# Substitutions in a minibinder against an ADP-ribosyl cyclase

The target is ADP-ribosyl cyclase/cyclic ADP-ribose hydrolase from Rhamnaceae, possibly a single domain of it.

Target sequence: MTGTESHSLKHDVFLSFRCEDTRTGFTDHLYHALHQKAIDTFRDNEGLERGEAVWPGIKMGIQESRFAIVVLSEKYATSSWCLDEVAKIVKYCNLDRRRTSIPIFYHVEPNHVRNQTGTFGEPFTVKHKDQNVDTVNKWRNALTQVADIEPHWELKQGRVIIH

Starting binder: MITVEELLRRRLRRFREARRKRRTFLLAFYFPPSSSSPDEDELAIEFVLDLVREIRREYANEQ

Computed backbone of the complex, before any changes:
Amino acid sequence: MTGTESHSLKHDVFLSFRCEDTRTGFTDHLYHALHQKAIDTFRDNEGLERGEAVWPGIKMGIQESRFAIVVLSEKYATSSWCLDEVAKIVKYCNLDRRRTSIPIFYHVEPNHVRNQTGTFGEPFTVKHKDQNVDTVNKWRNALTQVADIEPHWELKQGRVIIH
Amino acid sequence: MITVEELLRRRLRRFREARRKRRTFLLAFYFPPSSSSPDEDELAIEFVLDLVREIRREYANEQ
Repeated sequence: MTGTESHSLKHDVFLSFRCEDTRTGFTDHLYHALHQKAIDTFRDNEGLERGEAVWPGIKMGIQESRFAIVVLSEKYATSSWCLDEVAKIVKYCNLDRRRTSIPIFYHVEPNHVRNQTGTFGEPFTVKHKDQNVDTVNKWRNALTQVADIEPHWELKQGRVIIH
Repeated sequence: MITVEELLRRRLRRFREARRKRRTFLLAFYFPPSSSSPDEDELAIEFVLDLVREIRREYANEQ
């Protein structure tokens, strides 16, 4: 129940991102900038493979963070770990209005994320074609929710373009 | 077209309005597929950092 129970928040920010797309560039720079300003950041390392031991810690990291920054990049949705993370992030933001999600559409169209189409949606559909339908529907719903936002803004040449 | 500073001001106003009305606040930030400038990455990182700092300050002031 929202608003009546206090949760311990051990981190300011949880970072969800696809290592293959952004680990050594945008996300690393973002993490470093947050850290330099003493913003306590839990960085999801989906490339670290210890399934049962890793997932409980990641779920807790999401639960214990005030902000969730989601870097939605071209191959983000090809990772079931990333999809499980975004589904959990959306769930907690819906349950606790004091949590803030900041989706970043990094070289992907918001409409393609929302509808799982285009250059974002094709890899998602191909990768998970044999996955349980209820699981895929949960993932689709989370992607739709995280991308069903307005207004959104475009940065170009040091200026903001409002769409 | 608006400046990044004006965008920050607008997002903070919407954040405060959503909290006052007990609504979920979702903030989106969009890099178009045609964008390729490292300067745009830095600008976006600075914006996100500023936004997180300001919202965190808002939460701290409620305590």

All structures and binding effects described here come from computation, not from measurement.

## The strand and its surroundings

Round 1 changes Ala28, in the binder's strand, to Ser. The variant is predicted to bind about as well as the parent, which remains the starting design. Serine meets the same target residues as alanine, Phe105 and Ile149, so this nonpolar spot seems to tolerate a small hydroxyl group.

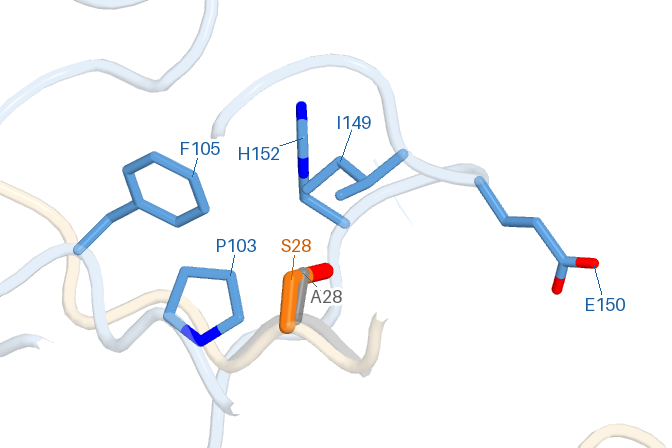
Ala28 to Ser, with the old side chain in gray, the new one in orange and target residues, including Phe105 and Ile149, in blue. Here and below, any dashes link polar atoms that lie close in one sampled model; the text counts only contacts that most of the models share.

Round 2 changes Leu26, in the loop before the strand, to Trp. This likely leaves predicted complex formation unaffected, and the parent stays. Leucine rests against target Ile149, whereas tryptophan reaches Val90, Cys93, Ser101 and Pro103. The large ring may simply trade one patch for another.

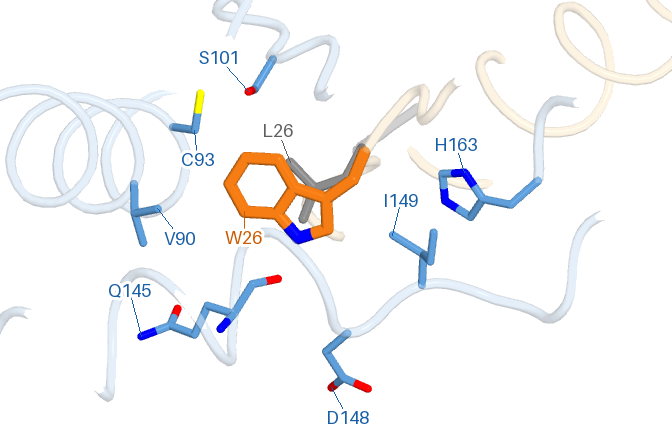
Leu26 to Trp, with target Val90, Cys93, Ser101 and Ile149.

Round 3 introduces Leu49 to Ile in the binder's second helix. Binding is expected to stay about level, so the substitution is not kept. Isoleucine retains leucine's contacts with target Leu34 and Lys37 and adds Ala33, apparently to little effect.

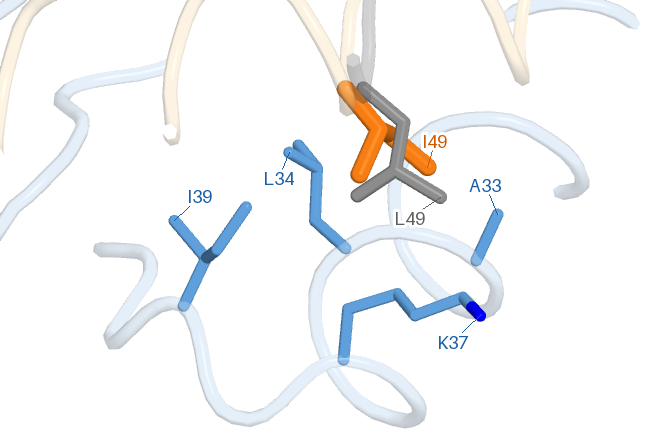
Leu49 to Ile, with target Ala33, Leu34 and Lys37.

Round 4 returns to the strand with Ala28 to Leu. Modelled with the target, this variant seems no different as a binder, and the parent is unchanged. The partners are still target Phe105 and Ile149. Since serine and leucine both fare like alanine, the position appears permissive over this size range.

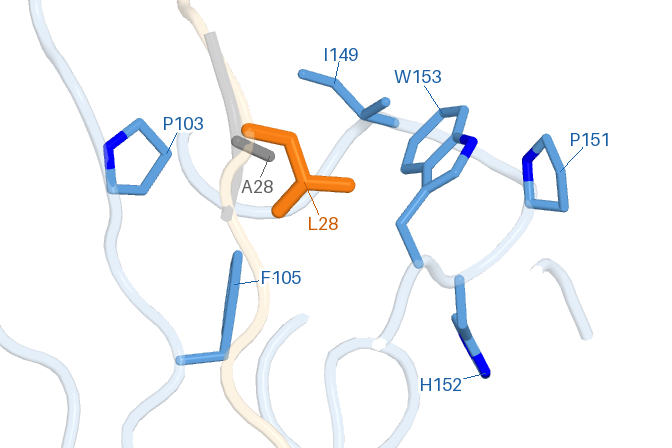
Ala28 to Leu, with target Pro103, Phe105 and Ile149.

## Loops, strand and helix anchors

Round 5 changes Ser35, in the loop after the strand, to Ile. The variant is predicted to bind worse and is dropped. The serine's backbone hydrogen-bonds to target His107, but the variant has no reliable placement on the target. A bulky, branched residue may restrict the loop shape that this bond needs.

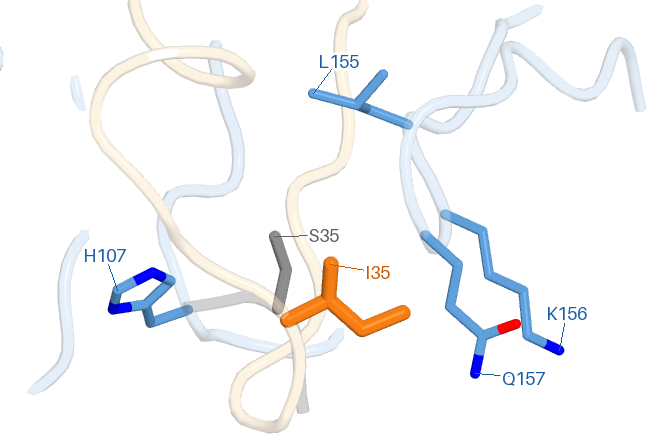
Ser35 to Ile, with target His107, Lys156 and Gln157.

Round 6 combines Thr24 to Gly with Tyr30 to Trp. In the prediction the pair strongly disfavors complex formation, and neither is kept. Loop residue Thr24 only grazes target Cys93 and Arg97. Strand residue Tyr30 hydrogen-bonds to target Glu109, lies against Pro110, His152 and Glu154, and pairs its backbone with Trp153. The variant's pose is too uncertain to interpret. Losing the tyrosine hydroxyl could matter, as could glycine's flexibility, and this round cannot separate them.

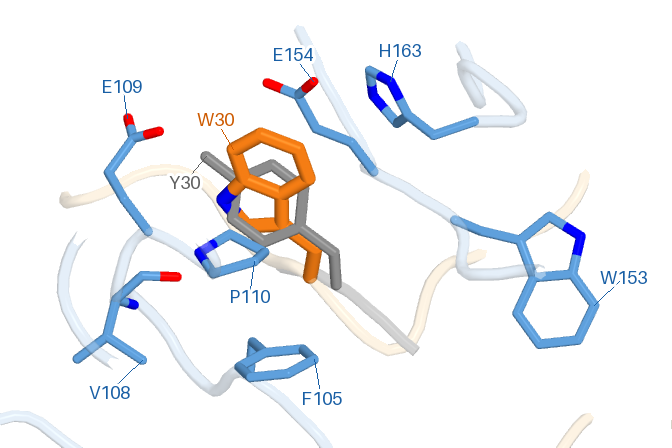
Tyr30 to Trp, with target Glu109, Pro110, Trp153 and Glu154.

Round 7 introduces Asp41 to Lys near the start of the second helix. This is expected to lower binding, and the parent stays. Aspartate sits against target Phe26 and Tyr106 and hydrogen-bonds to the latter, while the lysine variant cannot be placed with confidence. A long, positive side chain is probably a poor replacement for a short hydrogen-bond acceptor.

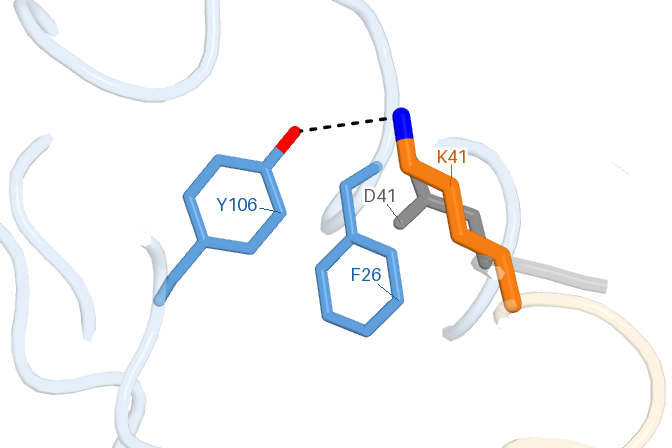
Asp41 to Lys, with target Phe26 and Tyr106.

Round 8 changes Leu7, in the first helix, to Asp. The modelled variant appears to be a weaker binder and is set aside. Leucine touches target Trp153 and Val160, and aspartate leaves both for Ile162. A carboxylate is costly to strip of water and likely suits this hydrophobic surface poorly.

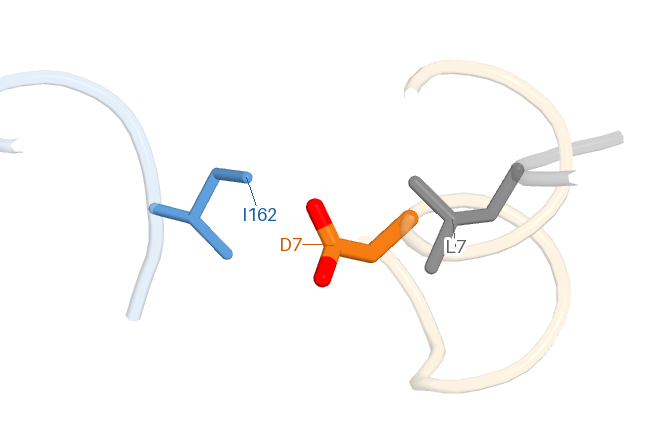
Leu7 to Asp beside target Ile162, with the old binder laid onto the new pose.

Round 9 changes Leu27, just before the strand, to Gln. The variant is predicted to bind far worse and is not kept. Leucine nestles against target Ile102 while its backbone hydrogen-bonds with that of Ser101. No dependable pose emerges with glutamine. Its polar amide may remove a hydrophobic contact that steadies the entry to the strand.

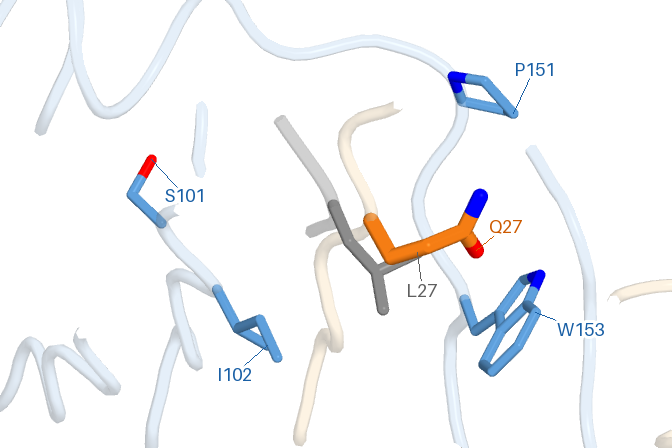
Leu27 to Gln, with target Ser101, Ile102 and Trp153.

Round 10 pairs Thr24 to Tyr with Ala28 to Trp. Together they likely disfavor the modelled complex, so the parent stands. Tyr24 brushes target Trp153 instead of Cys93 and Arg97. Trp28 keeps target Phe105 but exchanges Ile149 for Pro103 and Pro110. The binder shifts, its Leu27 leaves target Ile102, and its Pro32 loses a backbone hydrogen bond to target His107. Crowding is plausible, but either ring could be responsible.

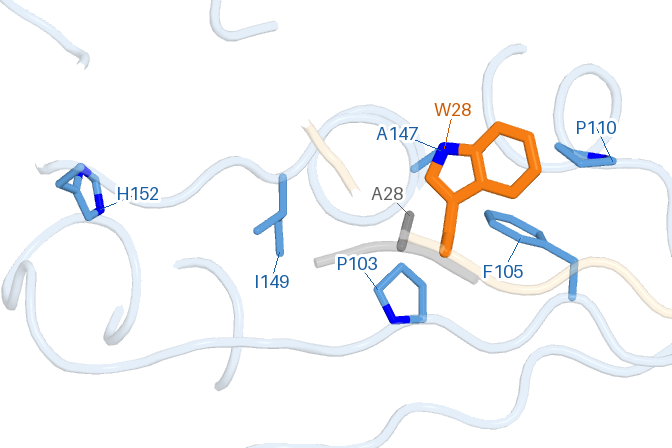
Ala28 to Trp, with target Pro103, Phe105, Pro110 and Ile149.

## Along the two helices

Round 11 introduces Leu49 to Val in the second helix. This is expected to raise binding greatly, and the variant becomes the parent. Valine adds target Ala33 to leucine's partners, Leu34 and Lys37. Isoleucine reaches the same residues without benefit, so those contacts alone do not explain the gain. The smaller valine may let the helix settle differently against the target's helix. Consistent with that, the pose shifts, bringing binder Thr24 onto target Cys93 and binder Phe25 onto target Val90 and Gln145.

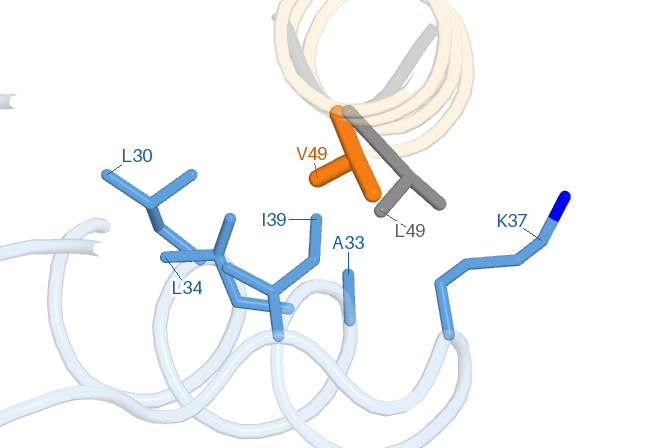
Leu49 to Val, with target Leu30, Ala33, Leu34 and Lys37.

Round 12 changes Arg10, in the first helix, to Ile. Modelled in the complex, the variant looks like a weaker binder, and the Val49 parent stays. Neither residue touches the target steadily, so direct contacts offer no explanation. Elsewhere, binder Phe25 leaves target Val90 and Gln145, and binder Asp50 loses a salt bridge with target Lys37. Isoleucine may be less suited than arginine to the helix itself.

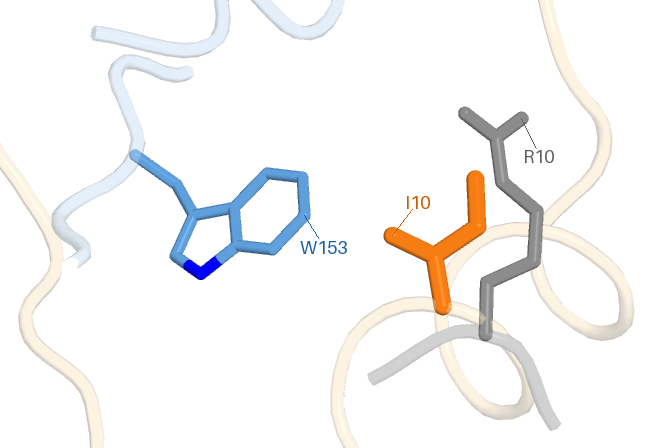
Arg10 to Ile, with target Trp153.

Round 13 changes Ile45, in the second helix, to Met. The variant is predicted to bind worse and is dropped. Both side chains lie against target Phe26, His29 and Leu30, although binder Thr24 and Phe25 lose the contacts gained in round 11. With the local partners unchanged the cause is unclear, but compact isoleucine may seat the helix more firmly than flexible methionine.

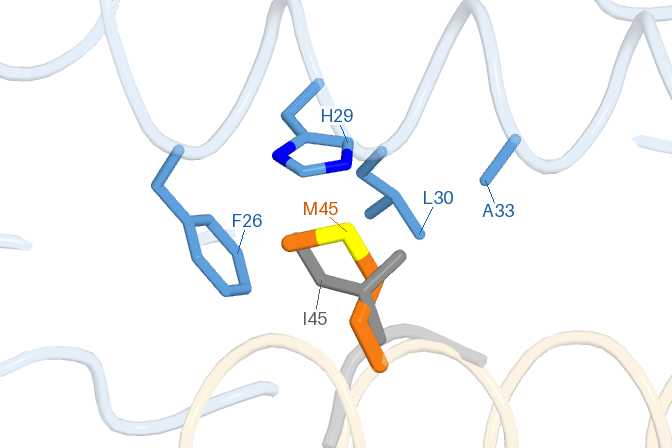
Ile45 to Met, with target Phe26, His29 and Leu30.

Round 14 changes Asp41 to Leu, which likely disfavors complex formation in the model and is not kept. Leucine touches target Phe26 but gives up aspartate's hydrogen bond to Tyr106. Lysine also fares worse here, which suggests that this spot near the helix start needs a hydrogen-bond acceptor more than added bulk.

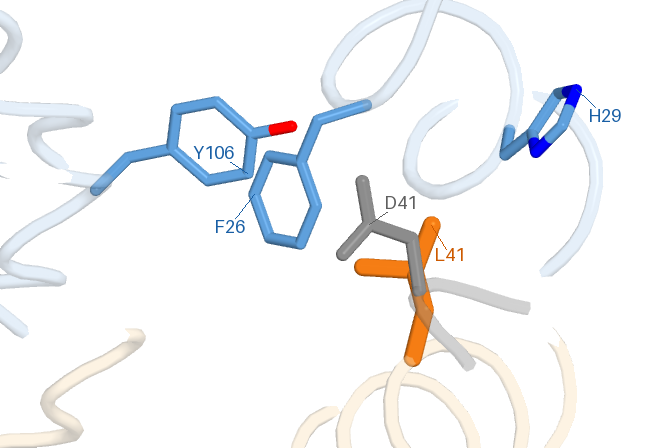
Asp41 to Leu, with target Phe26, His29 and Tyr106.

Round 15 introduces Glu46 to Phe in the second helix. Binding is expected to fall, and the parent stays. Neither side chain has a steady partner on the target, so the ring may only add exposed hydrophobic surface. Binder Thr24 and Phe25 again lose their round 11 contacts, but nothing at position 46 accounts for that.

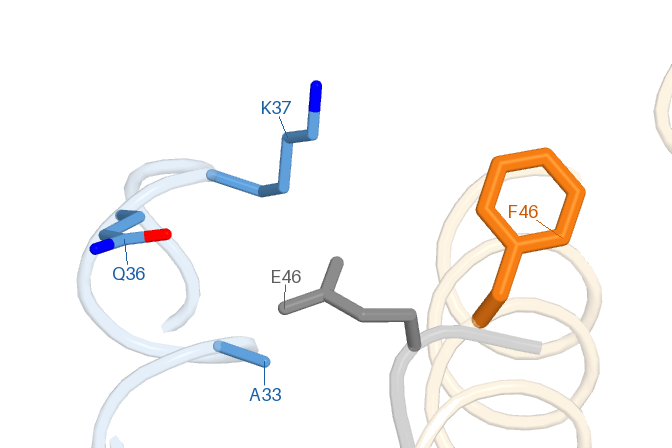
Glu46 to Phe, with target Ala33, Gln36 and Lys37.

## The target's sheet and its edge

Round 16 changes Phe29, in the strand, to Leu. The modelled variant appears to be a stronger binder and becomes the parent, carrying Val49 with it. Backbone hydrogen bonds to target Pro103 and Phe105 persist, while the side chain moves from Ile102 to Ile104 and Ile162. The pose shifts, pairing the backbone of binder Ala28 with target His163 and bringing binder Phe47 onto target Ile162. Leucine may fit among these aliphatic residues more easily than a rigid ring. The round 11 contacts of Thr24 and Phe25 disappear here too, so they seem dispensable.

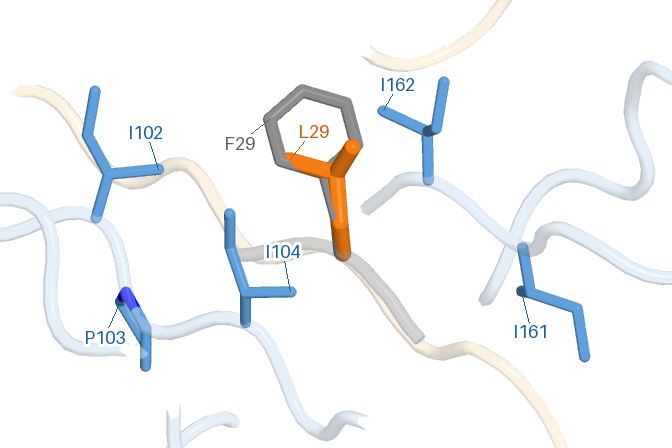
Phe29 to Leu, with target Ile102, Pro103, Ile104 and Ile162.

Round 17 changes Val52, in the second helix, to Ile. The variant is predicted to bind far worse and is dropped. Isoleucine keeps valine's contacts with target Ile39 and Phe67 and adds Val13 and Ile102, while binder Arg22 loses its backbone hydrogen bond to target Arg97. The added contacts do not explain the decline, though the extra bulk may sit awkwardly in this particular pose.

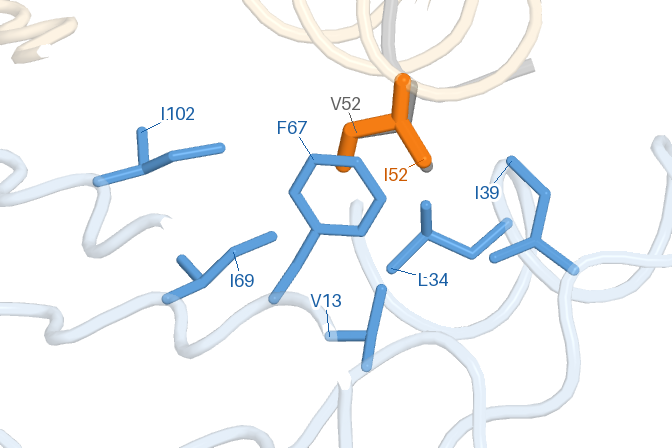
Val52 to Ile, with target Val13, Ile39, Phe67 and Ile102.

Round 18 changes Arg56, further along that helix, to Gly. This likely works strongly against the predicted complex, and the parent stays. Arginine forms a salt bridge with target Asp12 and a hydrogen bond to the backbone of Ala38. Glycine makes neither and merely skims target Phe67, and the binder shifts. The loss probably reflects the missing polar anchor, perhaps compounded by glycine's tendency to loosen helices.

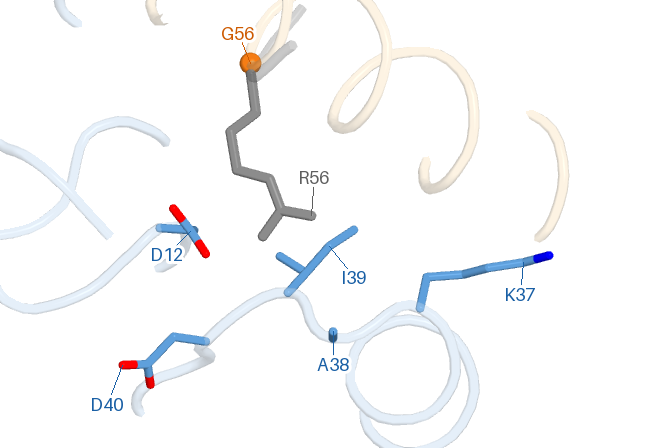
Arg56 to Gly, with target Asp12, Ala38 and Ile39.

Round 19 introduces Leu7 to Phe together with Val52 to Ile. The pair is expected to raise binding, and both are kept. Leu7 touches target Ile162 in the parent, whereas Phe7 lies against Trp153, Leu155 and Val160. Ile52 adds target Val13 to Ile39 and Phe67, this time without reaching Ile102. The pose shifts, binder Met1 and Ile2 meet target Arg159 and Val160, and the backbone of binder Ala28 pairs with target Trp153 instead of His163.

This variant differs from that of round 17 only by Phe7, so the ring turns the outcome around when Ile52 is present, perhaps by anchoring the first helix in a pose that accommodates it. Phe7 is not tested alone, so whether Ile52 contributes anything remains open.

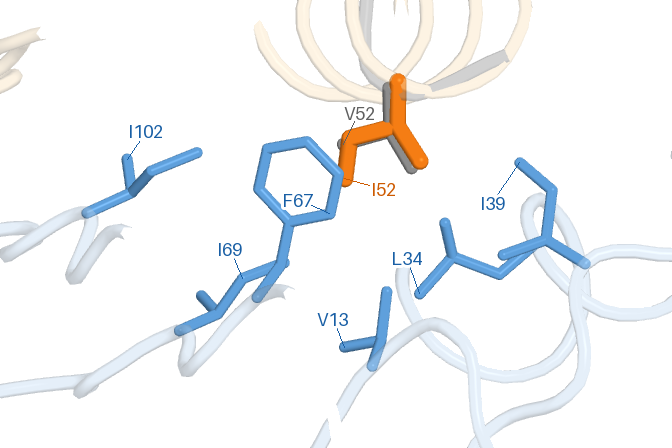
Val52 to Ile, with target Val13, Leu34, Ile39 and Phe67.

## What the target wants

The best design overall carries Leu7 to Phe, Phe29 to Leu, Leu49 to Val and Val52 to Ile. It is predicted to bind far better than the start, with a confidently modelled interface.

Final binder: MITVEEFLRRRLRRFREARRKRRTFLLALYFPPSSSSPDEDELAIEFVVDLIREIRREYANEQ

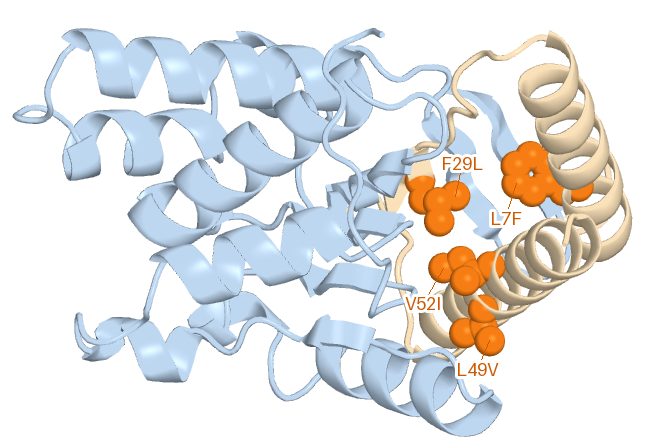
The final complex, with the target in pale blue, the binder in pale orange and side chains that differ from the start as orange spheres.

The predictions favor a binder strand whose residues 28 to 31 hydrogen-bond to the target's backbone at Pro103, Phe105 and His107 on one side and Trp153 on the other. Leucine is preferred at binder positions 27 and 29, against target Ile102 and Ile104. Tyr30, bonded to target Glu109, is worth retaining, although it is never changed alone. Positions 26 and 28 show some latitude.

Along the second helix, the predictions favor compact, branched hydrophobic residues, with Ile45 and Val49 against the target helix spanning Phe26 to Lys37. Polar anchors flank them: binder Asp41 to target Tyr106, and binder Arg56 to target Asp12 and Ala38. On the first helix, position 7 suits a hydrophobic side chain facing target Trp153, Leu155 and Val160. Isoleucine at 52 is favored only alongside Phe7.

The predictions argue against charge at binder position 7, a polar amide at 27, isoleucine at loop position 35, removing either polar anchor, and hydrophobic replacements at 10 and 46, which have no steady target partner. Touching more target residues does not by itself improve predicted binding.